Engineer: A phenylalanine flanked by aliphatic side chains marks the site on our target, a DNA-binding ArsR family transcriptional regulator from the Terrabacteria group.

The target sequence is: MSDDPLAGPVAATLGQLNPRRFEILLACIRLGGEFTTKDLREALPGSEPSLPRDLNALEDGGLLRADPPRAIARQGRPVTYTVAPQTRTVFVQIAQLVEDAYATPPGLSGI

The starting 81-residue minibinder is: NKRRKRYEEEEEDWWEEDEEDEELDRIFTRSFLDPESEDEAFEEYARLTGSYDKKARYRFRRKAAKRTFKKIKKLVAKKLQ

Modelled complex:
């Protein structure tokens, strides 16, 4: 845990994100399972204009998977997304870091 | 941001709000970790801010994501040092 081998992958994943893509990715995780752009537009009304661009970036970075994949999905077919398994692993590690930070209030101790 | 960047005039990044929002930060971070707690967190946020319009939930969600992302990046940077 303390010498977490995933620290590099967590940093790499965060480097692909900005606050908006982070918000979108969170919504994807919360939808769970398979979801579409329509599902995301309902969950994030204020993000509609950038959704196609951000979803492409998340797929290109391997954080989401699309069926059909982007290279094939050019006939207007509906695209179904899922969160990639390694993205879930990264977010579990992030959640652990956040929980640890809150378990040790800032002024409490640094041992 | 004093780590090694000397660009001191960008648009006031987030120069305040720390302690006075610590309770909200806890709420935001919890709602990030547990989606089922989001409704409770939003109701507390709405009560504190007086915002109950249709867009209040999305403003809450966006603010929570932004502050949580900022905190996560700090935690990861500290870990990698």
């Amino acid at each position: 845990m303390s010498d977490d081998p995933l620290a590099g992958p967590v940093a790499a994943t965060l480097g692909q994100l900005n606050p908006r893509r982070f918000e979108i990715l969170l919504a994807c995780i919360r939808l769970g399972g398979e979801f579409t752009t329509k599902d995301l537009r309902e969950a994030l009304p204020g993000s509609e204009p950038s959704l196609p661009r951000d979803l492409n970036a998340l797929e290109d970075g391997g954080l989401l998977r699309a069926d059909p994949p982007r290279a094939i999905a050019r006939q207007g077919r509906p695209v179904t997304y899922t969160v990639a398994p390694q993205t879930r692993t990264v977010f579990v590690q992030i959640a652990q870091l956040v929980e640890d930070a809150y378990a040790t209030p800032p002024g409490l101790s640094g041992i | 941001n004093k780590r090694r960047k000397r660009y001191e005039e960008e648009e006031e990044d987030w120069w305040e709000e720390d302690e006075e929002d610590e309770e909200l930060d806890r709420i935001f971070t919890r709602s990030f970790l547990d989606p089922e707690s989001e409704d409770e967190a939003f109701e507390e946020y709405a009560r504190l801010t007086g915002s109950y319009d249709k867009k209040a939930r999305y403003r809450f969600r966006r603010k929570a994501a932004k502050r949580t992302f900022k905190k996560i990046k700090k935690l990861v940077a500290k870990k990698l040092q």

Analyst: That residue is target Phe22, which meets Phe32 on binder helix 1 and Thr68, Phe69 and Ile72 on binder helix 3. Every structure and outcome here is computed, with nothing measured in a lab.

Engineer: If p.Leu33Tyr/p.Arg61Tyr is the only difference from the start, does binding stay the same?

Analyst: No, it is predicted to decrease. On binder helix 1, Tyr33 keeps leucine's contacts with target Ala95 and Val98 but loses Glu99. On helix 3, Tyr61 trades a hydrogen bond to the target's Ala43 backbone for packing against Glu23 and Pro45. Hydrogen bonds to target Tyr102 also disappear. Either ring may fit poorly, and neither is kept.

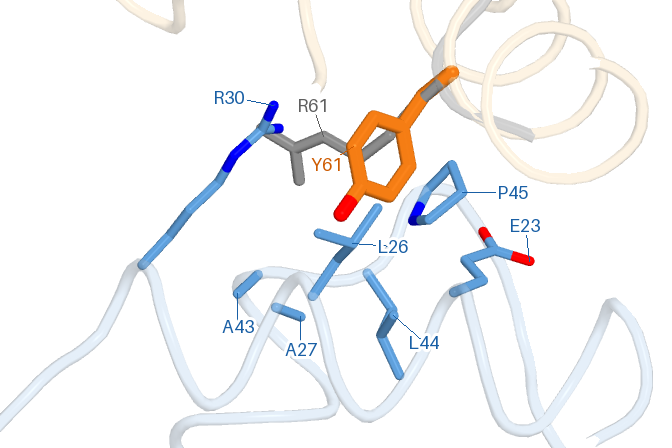
The p.Arg61Tyr edit, with the old side chain gray, the new one orange, and target residues including Glu23, Ala43 and Pro45 blue. Only one of the repeated predictions is pictured each time, with dashes for its possible hydrogen bonds; the discussion ignores those that don't recur across predictions.

Engineer: How does binding shift with p.Ser31Ala/p.Ile72Thr?

Analyst: It is not expected to shift, so the starting design stays. Binder Ala31 preserves the backbone hydrogen bond with target Arg30. The smaller Thr72 keeps target Leu14 and Ile94 but gives up Phe22 and Val98, while binder Lys73 reaches Leu14, perhaps compensating.

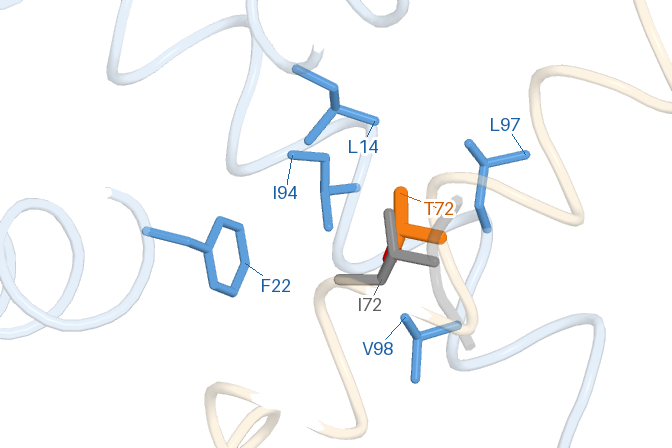
The p.Ile72Thr edit with target Leu14, Phe22, Ile94 and Val98.

Engineer: If we swap in p.Asp25Glu/p.Tyr58His, does the binder hold on any differently?

Analyst: Not really; the predicted hold is about the same, and neither edit stays. Binder Glu25 only grazes target Tyr102, losing a backbone hydrogen bond. His58 rests against Gly46 in a target loop, where tyrosine meets Pro45. Neither original contact seems essential.

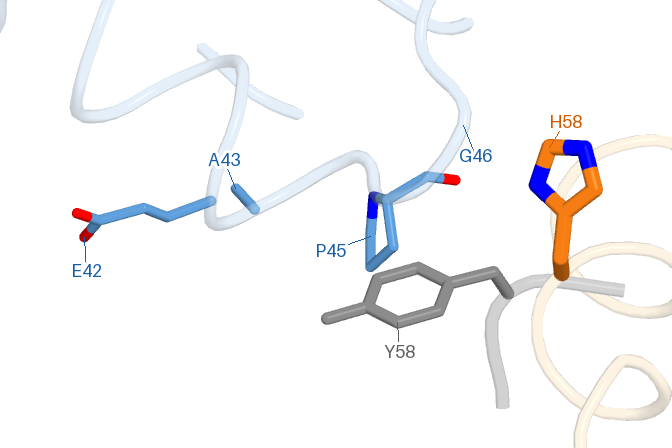
The p.Tyr58His edit beside target Pro45 and Gly46.

Engineer: How would you describe the impact of p.Asp25Glu/p.Phe69Leu?

Analyst: Negligible, by prediction, so the start stands. Binder Phe69 spreads across target Leu14, Leu17, Asn18, Pro19 and Phe22, whereas leucine reaches only Phe22. Glu25 again loses its bond to target Tyr102. Leucine is still hydrophobic, and a new salt bridge from binder Arg61 to target Glu23 may offset the lost packing.

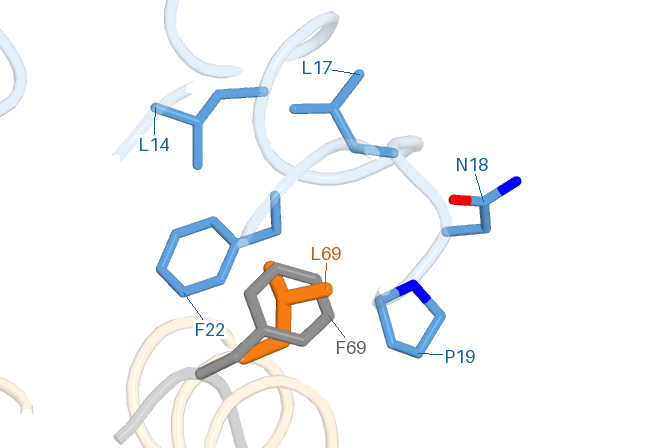
The p.Phe69Leu edit with target Leu14, Pro19 and Phe22.

Engineer: Is binding enhanced by the p.Arg62Trp/p.Ile72Arg variant?

Analyst: No, predicted binding is greatly diminished, and the variant is dropped. The edits remove binder Arg62, the salt-bridge partner of target Glu23, and put a charge where Ile72 sits among target Leu14, Phe22, Ile94 and Val98. Burying charge is usually costly, but the binder cannot be placed reliably, so there are no new contacts to confirm that explanation.

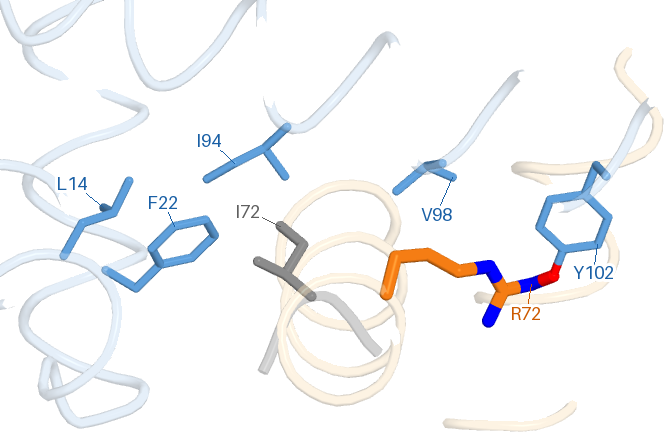
The p.Ile72Arg edit with target Leu14, Phe22, Ile94 and Val98.

Engineer: With only p.Arg61Glu/p.Lys71Asn changed, does binding remain the same?

Analyst: Yes, it is modelled as about the same, and neither edit is adopted. Binder Glu61 loses the bond to the target's Ala43 backbone and only brushes Glu23, while Asn71 takes over lysine's hydrogen bond to target Tyr102. Tolerating a charge reversal suggests that Arg61 is dispensable here.

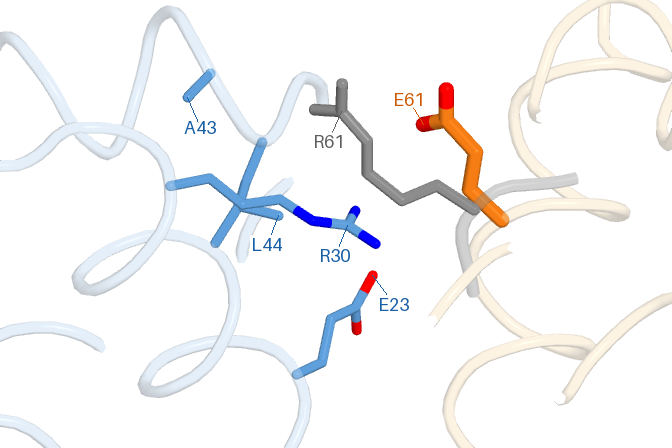
The p.Arg61Glu edit near target Glu23, Arg30 and Ala43.

Engineer: What happens to binding if the binder takes on p.Glu10Asp/p.Thr68Ile?

Analyst: It is predicted to strengthen, making this the best design so far, with both edits carried forward. Binder position 10 lies in a loop and has no lasting target contact either way. Position 68 meets target Phe22 before and after, but isoleucine offers the ring a wholly nonpolar side chain. That plausibly outweighs the loss of hydrogen bonds from binder Asp25 and Thr29 to target Tyr102, though neither edit is tested alone.

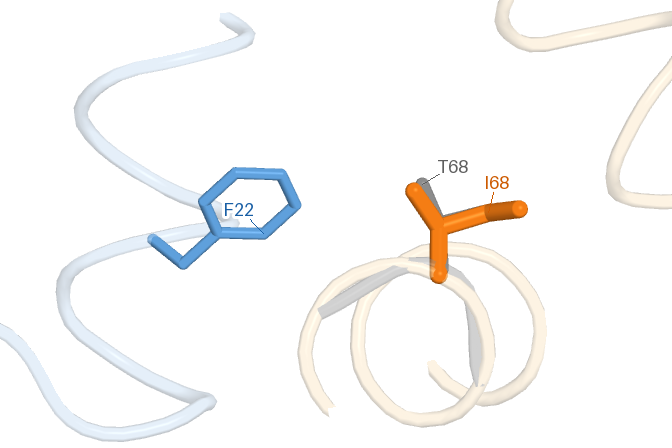
The p.Thr68Ile edit beside target Phe22.

Engineer: Does swapping in p.Lys66Asn/p.Leu75Trp change the hold on the target?

Analyst: Yes, the predicted hold weakens sharply, so both are discarded. Binder position 66 touches target Pro19 either way. Leu75, however, nestles against target Leu97, Val98 and Ala101, while tryptophan scarcely reaches Leu97. The ring may be too bulky to settle there. The salt bridge from binder Arg62 to target Glu23 also goes.

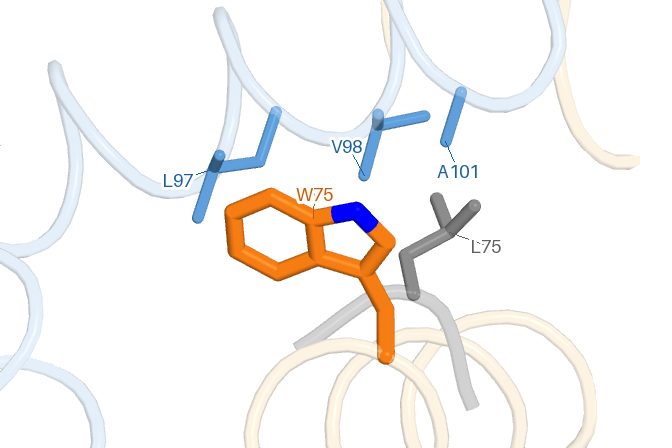
The p.Leu75Trp edit with target Leu97, Val98 and Ala101.

Engineer: What is the impact of p.Tyr58Val/p.Ile72Thr?

Analyst: Positive, the prediction says, and this becomes the best design so far. Binder Val58 keeps the contact with target Pro45, and Thr72 again retains only target Leu14 and Ile94. Binder Lys73 gains target Leu14, Val76 exchanges Leu14 for Ala11, and Arg62 replaces its salt bridge to target Glu23 with a backbone hydrogen bond. Helix 3 may seat slightly differently. Since the earlier Thr72 variant is neutral, the gain could reflect Val58 or the new combination with Ile68.

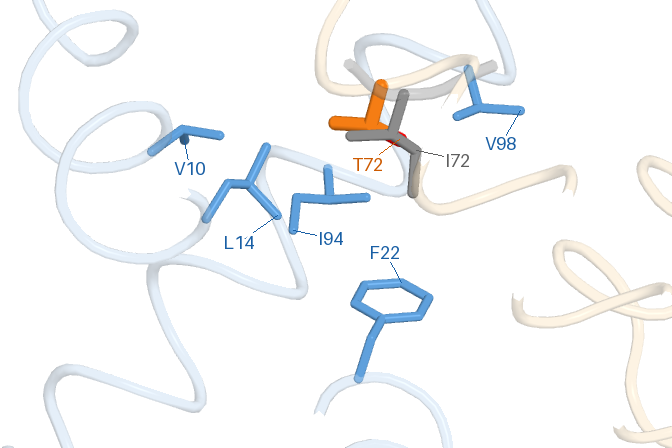
The p.Ile72Thr edit among target Val10, Leu14, Phe22 and Ile94.

Engineer: Does p.Arg4Lys/p.Val58Arg enhance binding?

Analyst: No, computed binding is essentially unaltered, and neither is kept. Binder loop position 4 has no steady target contact with either residue. Arg58 only skims target Pro45 and Gly46, while binder Trp14 picks up target Pro19. Close packing at position 58 appears optional.

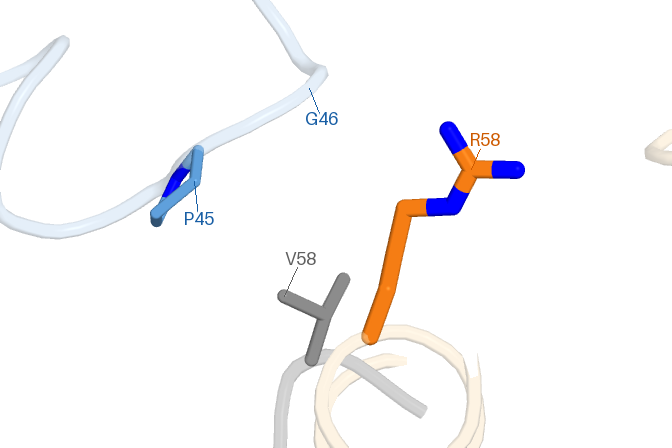
The p.Val58Arg edit beside target Pro45 and Gly46.

Engineer: If p.Thr29Asn/p.Lys79Arg is the only difference from the best design so far, is binding unchanged?

Analyst: Yes, it is expected to stay about level, so nothing carries forward. Binder Asn29 keeps target Tyr102 and adds Val98. Arg79 forms a salt bridge with target Asp4, replacing lysine's backbone hydrogen bond with Ser2 and packing against Leu97. These exchanges may roughly cancel.

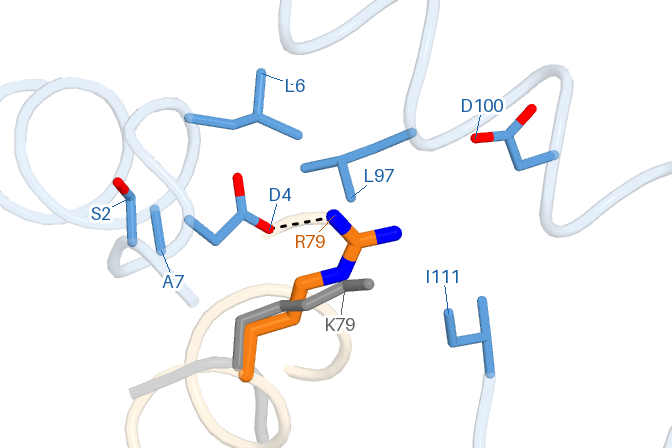
The p.Lys79Arg edit with target Ser2, Asp4 and Leu97.

Engineer: How does binding respond to p.Phe32Val/p.Thr72Ile?

Analyst: It is predicted to weaken greatly, and the pair is rejected. Binder Phe32 spans target Leu26, Ile94, Ala95 and Val98 and makes a backbone hydrogen bond with Arg30; valine meets only Phe22. Ile72 regains target Phe22 and Val98, but binder Ile68 loses Phe22 and Leu75 loses target Leu97. Earlier designs accommodate Ile72, so the missing ring is the likelier cause, though it is not isolated.

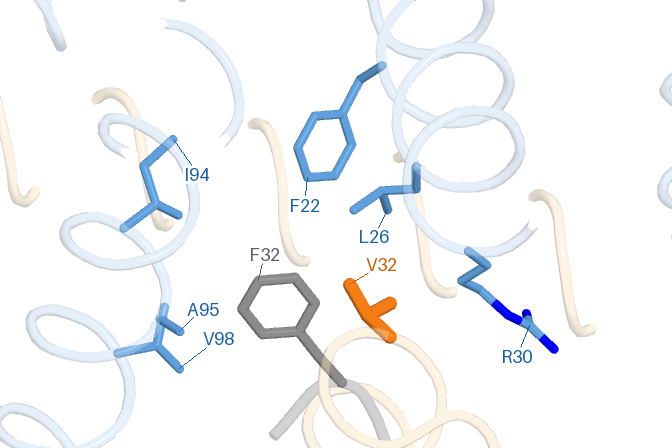
The p.Phe32Val edit with target Phe22, Leu26, Ile94 and Val98.

Engineer: With p.Lys71Arg/p.Val76Tyr, does the binder grip any differently?

Analyst: Yes, its modelled grip loosens, so neither stays. Binder Arg71 gains only glancing contact with target Ala101 and Tyr102. Val76 fits against target Ala7, Val10 and Ala11; tyrosine leaves Ala11 and extends to Leu14 and Leu97, while binder Lys79 loses Leu97. The ring may crowd a spot suited to something smaller.

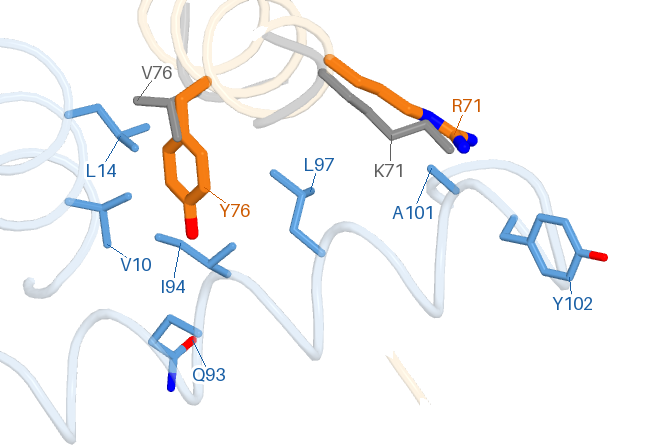
The p.Lys71Arg/p.Val76Tyr edits with target Val10, Leu14, Leu97 and Tyr102.

Engineer: How would you describe the effect of p.Arg62Glu/p.Leu75Ile?

Analyst: Most likely negligible, going by the prediction, and the best design so far stands. Binder Glu62 loses arginine's hydrogen bonds with target Glu23 and Gly46 and brings a like charge near Glu23. Ile75 keeps target Leu97 but loses Ala101. The contacts don't explain why this is tolerated.

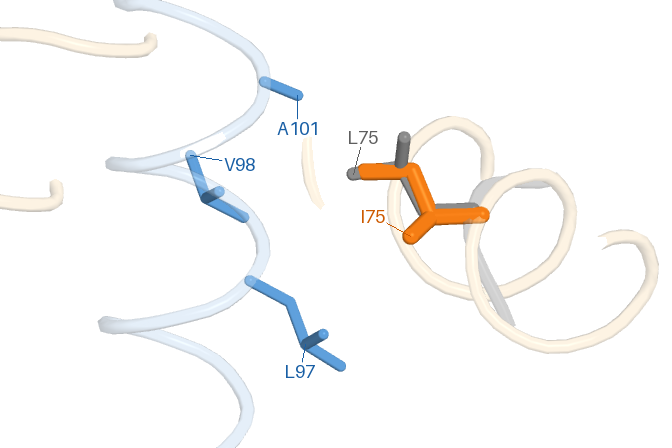
The p.Leu75Ile edit beside target Leu97, Val98 and Ala101.

Engineer: Is binding improved by p.Thr29Gly/p.Ser31Asn?

Analyst: No, it is predicted to fall steeply, so both are left behind. Binder Thr29 leans on target Tyr102, which glycine hardly touches. Position 31 exchanges a faint contact with target Arg30 for one with Glu99, and binder Leu33 loses target Val98 and Glu99. Glycine and asparagine both tend to destabilize helices, so helix 1 may present its hydrophobic face less well.

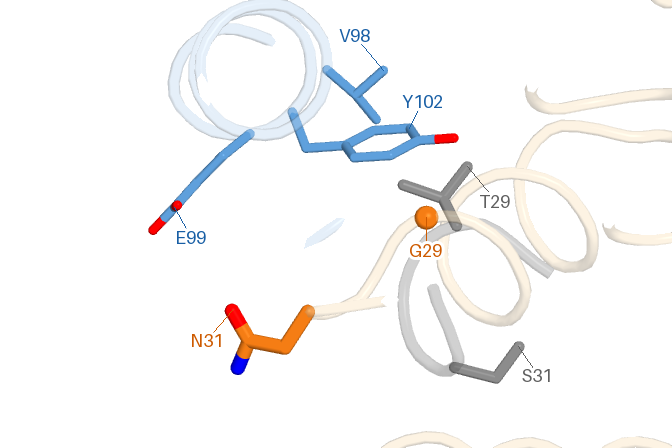
The p.Thr29Gly/p.Ser31Asn edits with target Val98, Glu99 and Tyr102.

Engineer: If the only change is p.Phe69Glu/p.Leu75Ile, does binding stay the same?

Analyst: No, a large decrease is predicted, and the variant is set aside. Binder Glu69 keeps target Pro19 and Phe22 but loses Leu14, Leu17 and Asn18. The binder shifts, with Ile75 meeting target Leu6, Ile94 and Leu97, and Phe32 leaving Ile94. Ile75 and Leu69 each appear in neutral variants, which points toward charge on this largely nonpolar patch as the problem.

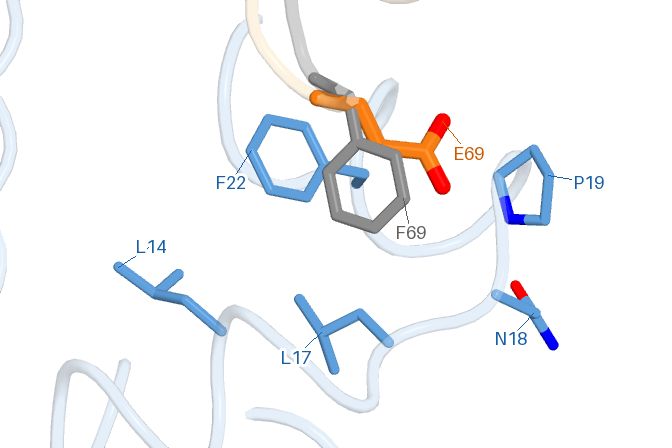
The p.Phe69Glu edit with target Leu14, Leu17, Asn18, Pro19 and Phe22.

Engineer: Which design is best overall?

Analyst: The one carrying p.Glu10Asp/p.Tyr58Val/p.Thr68Ile/p.Ile72Thr. Its predicted binding is far better than the start's, and its interface is confidently modelled.

Its sequence is: NKRRKRYEEDEEDWWEEDEEDEELDRIFTRSFLDPESEDEAFEEYARLTGSYDKKARVRFRRKAAKRIFKKTKKLVAKKLQ

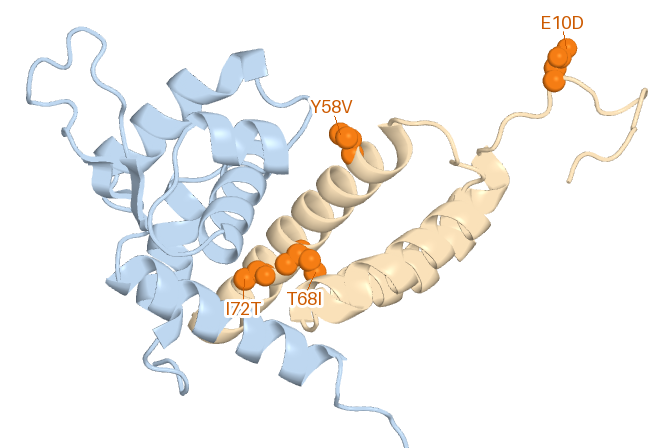
The whole final complex, with the target pale blue, the binder pale orange, and side chains that differ from the start as orange spheres.

Engineer: What does this target want from a binder?

Analyst: The predictions favor closely fitted, mostly nonpolar contact from binder helices 1 and 3, although paired edits leave individual roles inferred. On helix 1, that means aromatic Phe32 against target Leu26 and Ile94, Leu33 against target Val98, and threonine or asparagine at 29 against target Tyr102. On helix 3, it means Ile68 and phenylalanine or leucine at 69 around target Phe22, compact uncharged Thr72, leucine or isoleucine at 75, and small Val76. Binder positions 58, 61, 62, 71 and 79 accept some polar substitutions, and individual salt bridges seem expendable.

The predictions disfavor variants that put charge at binder position 69 or 72, shrink Phe32, bring glycine and asparagine to 29 and 31 together, or introduce bulky aromatics at 75, at 76, or at 33 and 61 together.